# Mutating a nanobody against glutaredoxin-S5

The target is monothiol glutaredoxin-S5 from Pentapetalae.

Target sequence: MENLQKMISEKSVVIFSKNSCCMSHTIKTLFLDFGVNPTIYELDEINIGREIEQALAQLGCSPTVPVVFIGGQLVGGANQVMSLHLNRSLVPMLKRAGALWL

Starting nanobody, numbered sequentially rather than by an antibody scheme: QVQLVESGGGSVQAGGSLRLSCAASGSISSFNAMGWFRQAPGKEREGVAALVVLSGRTYYANSVKGRFTVSLDNAKNTVYLQMNSLKPEDTALYYCAATSRPAPDPLDPDEYSYWGQGTQVTVSA

Modelled complex:
Amino acid sequence: MENLQKMISEKSVVIFSKNSCCMSHTIKTLFLDFGVNPTIYELDEINIGREIEQALAQLGCSPTVPVVFIGGQLVGGANQVMSLHLNRSLVPMLKRAGALWL
Amino acid sequence: QVQLVESGGGSVQAGGSLRLSCAASGSISSFNAMGWFRQAPGKEREGVAALVVLSGRTYYANSVKGRFTVSLDNAKNTVYLQMNSLKPEDTALYYCAATSRPAPDPLDPDEYSYWGQGTQVTVSA
């Protein structure tokens, strides 16, 4: 839990993903199209990957990646990000988090 | 269910300091964000400062940056607002608020579901 809290607090947009899962590509592409460069952790490639998965499960995110945090807030997976986008809340959230400037 | 109780308001001269407290009746770990809002007579309620509970990230209105600090004490189930270098325009009824959902704009009162009754802050010239 402490490692998760540190990782999500240090960057404006954090995505927990796995290279074995192709669903994360759509969300990564969406952020790049906005001009946002998310910080991506591939849980199947990092030493603490299992620890982070357990922490995410405690937040109710298990078992699936991707899991997205914006401004240190848990957004959820692809469906939750797309819901924010369709409700016109995603871009304002990115601006508030410091991921976008205008 | 969940109750938020503000305290620490009062009267102070310009340049002074106050510390507001917001005690929650339940565990604040169940919230996503907590924030401080204010409403002056004849004005709309506005966001002052907010804190994301899980990450500790903070958000401040431009008018209070550098003067106000929001903080959290998990052991006491309490959120604080330290207000320094107070100005007459800071005079308002100050509210504590919380939400369990994502808050795309943490300083927007419409993002928040739980509200305290407010504590008055008056800053005289």

Every structure and binding outcome here is predicted by computation, and none is measured.

## 1. R57G

Problem: In the binder's CDR2, Arg57 rests against target Gly71 and hydrogen-bonds to the target's Ala97 backbone. Does R57G improve binding over the starting design, our first reference?

Solution: No, predicted binding is neither better nor worse, so the reference stays. Gly57 has no steady contact, and binder Ser55 and Tyr59 lose hydrogen bonds. New contacts from binder Val52 and Pro104 may compensate.

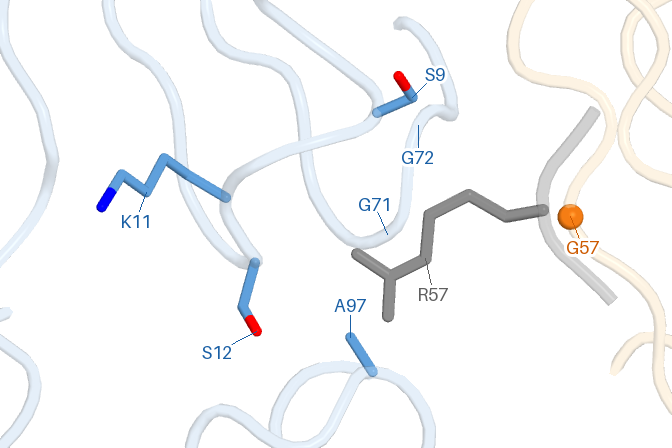
R57G near target Gly71 and Ala97, with the old side chain gray, the new residue orange and the target blue. In every panel, a dashed line is a polar contact in that particular model; the description keeps to bonds found in a majority of the models.

## 2. S55I

Problem: Binder Ser55, in CDR2, touches target Ile8, Ser9 and Gly72, hydrogen-bonding to that glycine's backbone. Is S55I likely to harm binding?

Solution: No, it is predicted to help, and the mutant becomes the reference. Ile55 keeps those neighbors without the hydrogen bond, while binder Asn32 gains a bond to the target's Leu74 backbone. Hydrophobic bulk beside target Ile8 probably outweighs the lost hydroxyl.

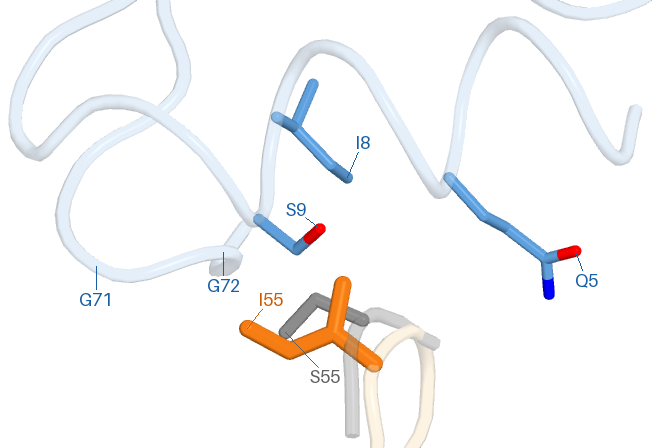
S55I beside target Ile8, Ser9 and Gly72.

## 3. N32Q

Problem: Binder Asn32, in CDR1, also lies against target Gln73. Consider N32Q. Does it raise, lower or preserve binding?

Solution: It raises predicted binding and is carried forward. Gln32 keeps the hydrogen bond to target Leu74 and shifts its packing onto that leucine. The extra methylene plausibly lets the amide bond while the chain meets a nonpolar surface.

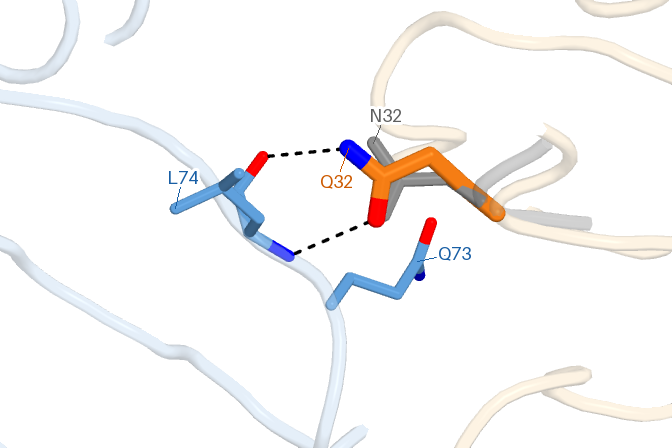
N32Q with target Gln73 and Leu74.

## 4. M34I

Problem: Binder Met34, in CDR1, has no lasting contact with the target. Is it true that M34I would leave binding unaffected?

Solution: Yes, modelled binding is essentially unaffected, and the reference stands. Ile34 makes no lasting contact either, which probably explains why this hydrophobic swap matters little.

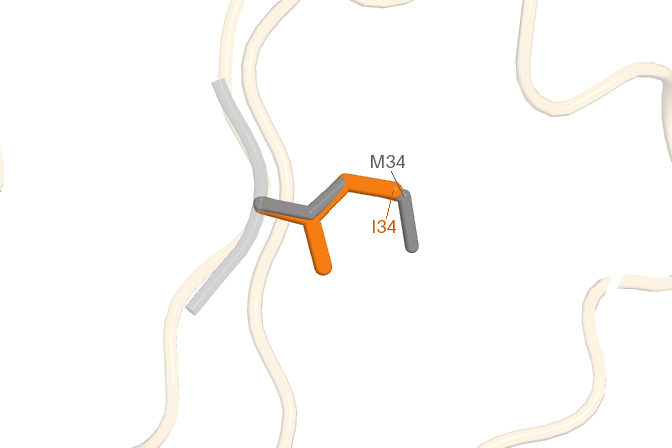
M34I, with no target residue near enough to draw.

## 5. V52I+L54D+A103E

Problem: In the binder's CDR2, Val52 covers target Gly72 and Gln73, while Leu54 nestles against target Gln5, Ile8 and Leu59. The backbone of CDR3's Ala103 hydrogen-bonds to target Gln73. We need a binder at least as good as the reference. Does V52I+L54D+A103E clear that bar?

Solution: No, it is predicted to fall far short. No reliable pose emerges, so there are no contacts to interpret. Charged Asp54 would plausibly suit the leucine's hydrophobic site poorly, but no single mutation can be blamed.

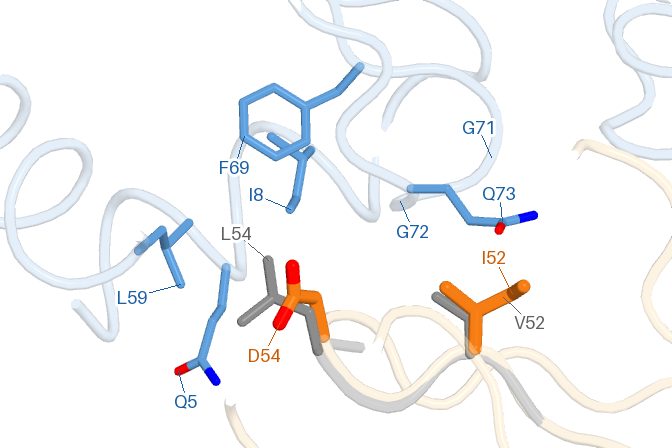
L54D and V52I laid onto the earlier pose, near target Ile8, Leu59 and Gln73.

## 6. A33V+G56E+R101E

Problem: Binder Ala33 in CDR1 and Arg101 in CDR3 only graze target Gln73, and Gly56 in CDR2 has no steady contact. Where does A33V+G56E+R101E land relative to the reference?

Solution: Above it in the prediction, so all three mutations are kept. Val33 now presses on target Gln73, and binder Ile55 reaches target Gln5, while neither glutamate adds a contact. Closer packing may explain the gain, but so may the added negative charge.

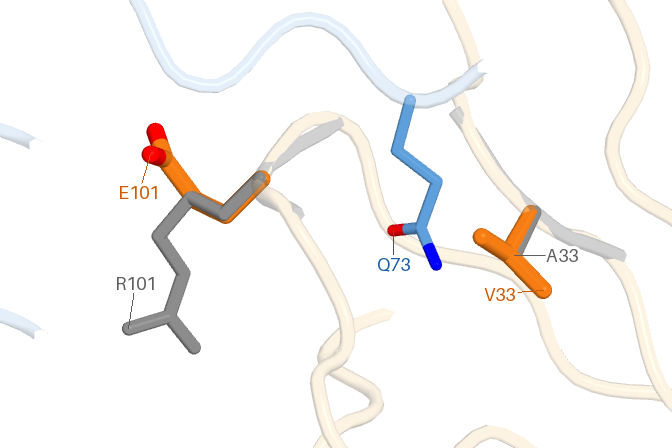
A33V and R101E around target Gln73.

## 7. R57K

Problem: Binder Arg57 now lies against target Ala97 and hydrogen-bonds to its backbone. Does R57K represent an improvement?

Solution: No, computed binding is about the same, and arginine stays. Lys57 touches target Gly71 and Ala97 without the hydrogen bond. Together with R57G, this suggests that the bond is dispensable.

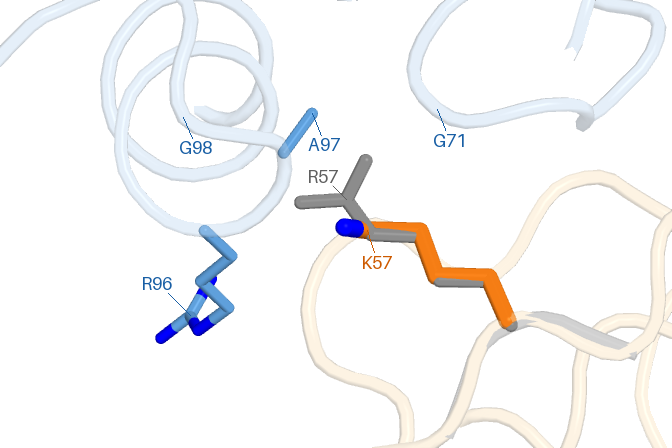
R57K near target Gly71 and Ala97.

## 8. L54G

Problem: Binder Leu54 contacts target Gln5, Ile8 and Leu59, and its backbone hydrogen-bonds to that glutamine. Is L54G likely to be harmful?

Solution: Yes, harm is predicted, and leucine stays. Gly54 merely brushes target Gln5. Removing the side chain probably uncovers a hydrophobic patch and may also loosen the loop.

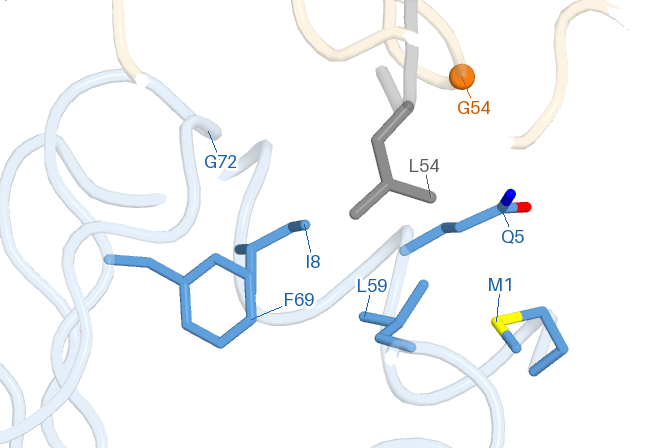
L54G facing target Gln5, Ile8 and Leu59.

## 9. L54S

Problem: Consider L54S, which puts a small polar side chain where binder Leu54 meets target Ile8 and Leu59. Does it raise, lower or preserve binding?

Solution: It lowers predicted binding and is set aside. Ser54 keeps the backbone bond to target Gln5 and adds a bond to the target's Gly72 backbone, but loses the packing. Hydrogen bonding apparently does not replace leucine's hydrophobic contact.

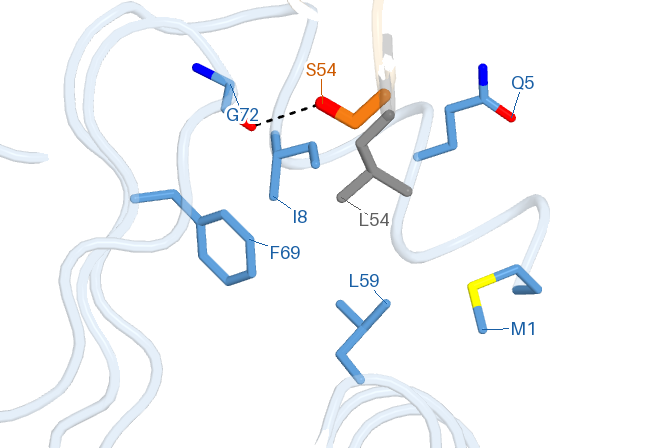
L54S among target Gln5, Ile8, Leu59 and Gly72.

## 10. I55W+R57Y+A103T

Problem: Binder Ile55 touches target Gln5, Ile8, Ser9 and Gly72. Binder Arg57 and Ala103 hydrogen-bond to target Ala97 and Gln73, respectively. Would I55W+R57Y+A103T leave binding unaffected?

Solution: No, expected binding drops steeply, and the reference holds. The mutant cannot be placed on the target with confidence. Two large aromatic side chains might crowd CDR2, though no contacts support that guess.

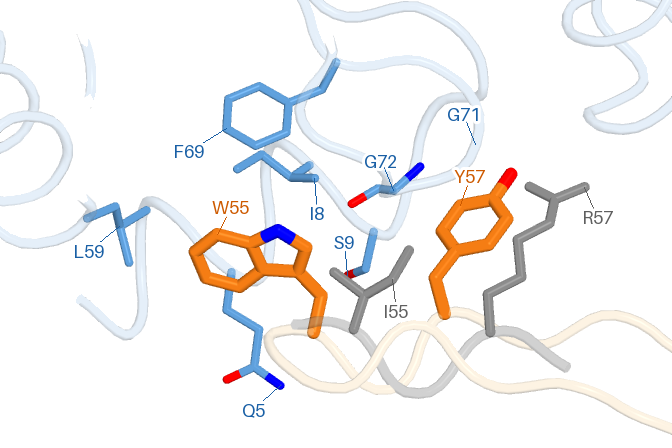
I55W and R57Y with target Ile8, Ser9, Gly71 and Gly72.

## 11. P106K

Problem: Binder Pro106, in CDR3, only skims target Gln73 and Arg96. If we must at least match the reference, does P106K clear the bar?

Solution: No, its predicted binding falls far short, so proline stays. Lys106 just grazes target Gln73, while binder Arg57 moves from target Ala97 to Ser9. The faint local contacts do not explain so large a loss. Proline may hold CDR3 in shape, or lysine may be repelled by target Arg96.

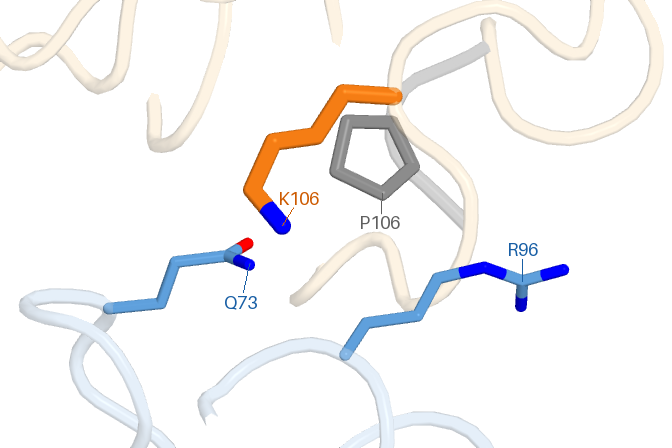
P106K near target Gln73 and Arg96.

## 12. L54Y+A103T+P104L

Problem: Binder Leu54 covers its hydrophobic patch, and Ala103 bonds to target Gln73. Binder Pro104 sits on target Ser89 and Met93, its backbone hydrogen-bonding to target Arg96. Where does L54Y+A103T+P104L land?

Solution: Far below the reference in the prediction, and it is dropped. Tyr54 stops packing against target Gln5 and Ile8, and Leu104 loses the bond to target Arg96. Thr103 adds a hydrogen bond to target Gln73, apparently too little to compensate. Either loop could be responsible.

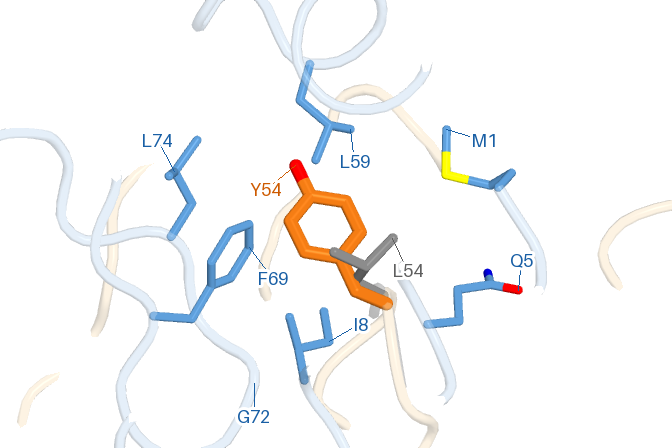
L54Y beside target Gln5, Ile8 and Leu59.

## 13. Q32N+V52P+I55S

Problem: Binder Gln32 engages target Leu74, Val52 covers target Gly72 and Gln73, and Ile55 lies along the target helix bearing Gln5 and Ile8. Is Q32N+V52P+I55S an improvement?

Solution: No, it is a predicted regression and is not kept. Pro52 retains valine's contacts, but Asn32 loses its packing on target Leu74, Ser55 misses target Gln5, and binder Leu54 leaves the helix. Reversing two favorable mutations probably contributes, while proline's share is unknown.

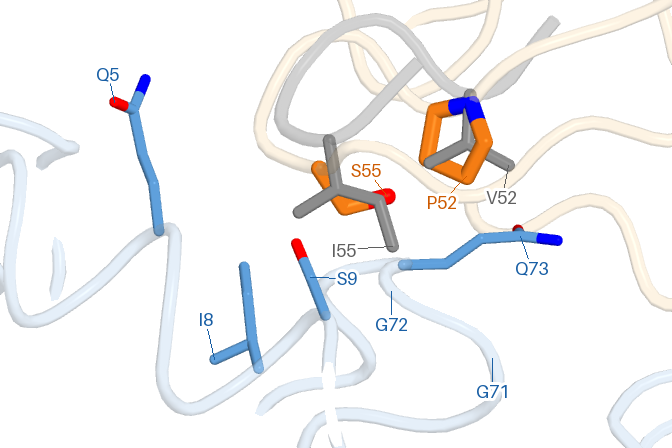
I55S and V52P with target Gln5, Ile8, Gly72 and Gln73.

## 14. V52Y+L54Y+R57K

Problem: Binder Val52 and Leu54 lie over target Gly72 and Ile8, respectively, and binder Arg57 reaches target Ala97. Is V52Y+L54Y+R57K likely to be harmful?

Solution: Yes, severe harm is predicted, and the reference is unchanged. No trustworthy pose is found. Since R57K alone is neutral, suspicion falls on the tyrosines, which may be too bulky here.

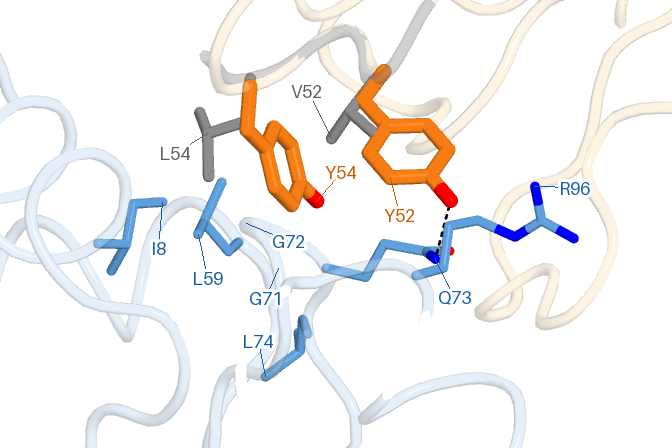
L54Y and V52Y near target Ile8, Leu59, Gly72 and Gln73.

## 15. V52P+L54F+R57N

Problem: Consider V52P+L54F+R57N, at the same binder positions facing target Gly72, Ile8 and Ala97. Does it raise, lower or preserve binding?

Solution: It greatly lowers modelled binding and is discarded. Pro52 keeps its neighbors and Asn57 bonds to the target's Gly71 backbone, but Phe54 retains only target Leu59. As with tyrosine, the ring misses target Ile8, suggesting that shape matters alongside hydrophobicity, although L54F is not tested alone.

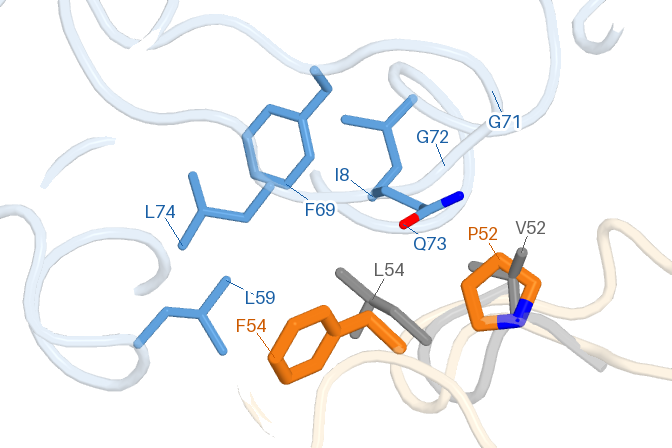
L54F and V52P with target Ile8, Leu59, Gly72 and Gln73.

## 16. I55S

Problem: Binder Ile55 rests on target Gln5, Ile8, Ser9 and Gly72. Is it true that I55S would leave binding unaffected?

Solution: No, predicted binding drops, and isoleucine stays. Ser55 loses target Gln5 without regaining its original hydrogen bond. This mirrors S55I and supports the inference that nonpolar bulk suits this site.

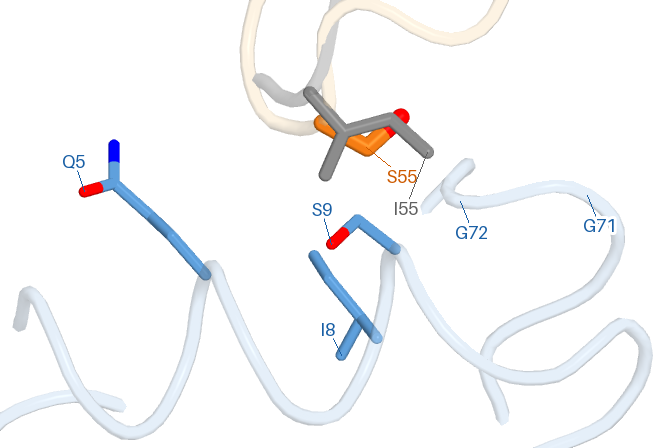
I55S beside target Gln5, Ile8, Ser9 and Gly72.

## What this target wants from a binder

The best design carries N32Q+A33V+S55I+G56E+R101E. It is predicted to bind far better than the start, with a confidently modelled interface.

Final sequence: QVQLVESGGGSVQAGGSLRLSCAASGSISSFQVMGWFRQAPGKEREGVAALVVLIERTYYANSVKGRFTVSLDNAKNTVYLQMNSLKPEDTALYYCAATSEPAPDPLDPDEYSYWGQGTQVTVSA

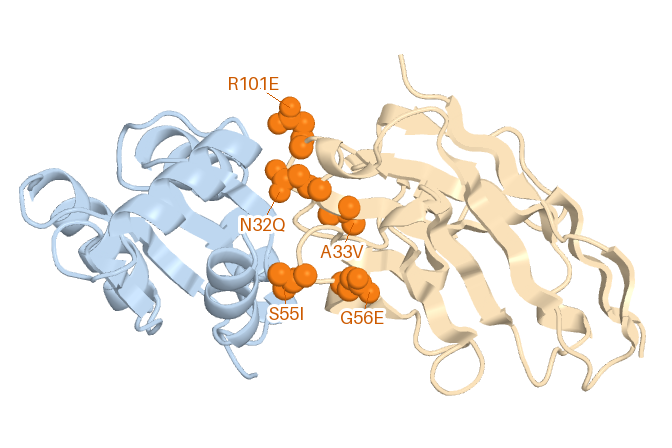
The final complex, with the target pale blue, the binder pale orange and the mutated side chains as orange spheres.

The predictions favor branched aliphatic side chains in the binder's CDR2: Leu54 spanning target Ile8 and Leu59, and Ile55 along the helix bearing Ile8, with Val52 retained over target Gly72 and Gln73. In CDR1 they favor Gln32, which both bonds to and leans on target Leu74. Binder Val33, Glu56 and Glu101 are supported only as a group.

In CDR3, the modelled interface uses Ala103's backbone at target Gln73, Pro104 against target Ser89 and Met93, and an untested salt bridge from Asp105 to target Arg96. Binder position 57 tolerates glycine or lysine, and position 34 tolerates isoleucine.

The predictions argue against shrinking binder Leu54 or Ile55, and against lysine in place of Pro106, however slight that proline's contacts. Aspartate at 54 and aromatic rings at 52, 54 or 55 also look risky, though that evidence comes only from combined mutations.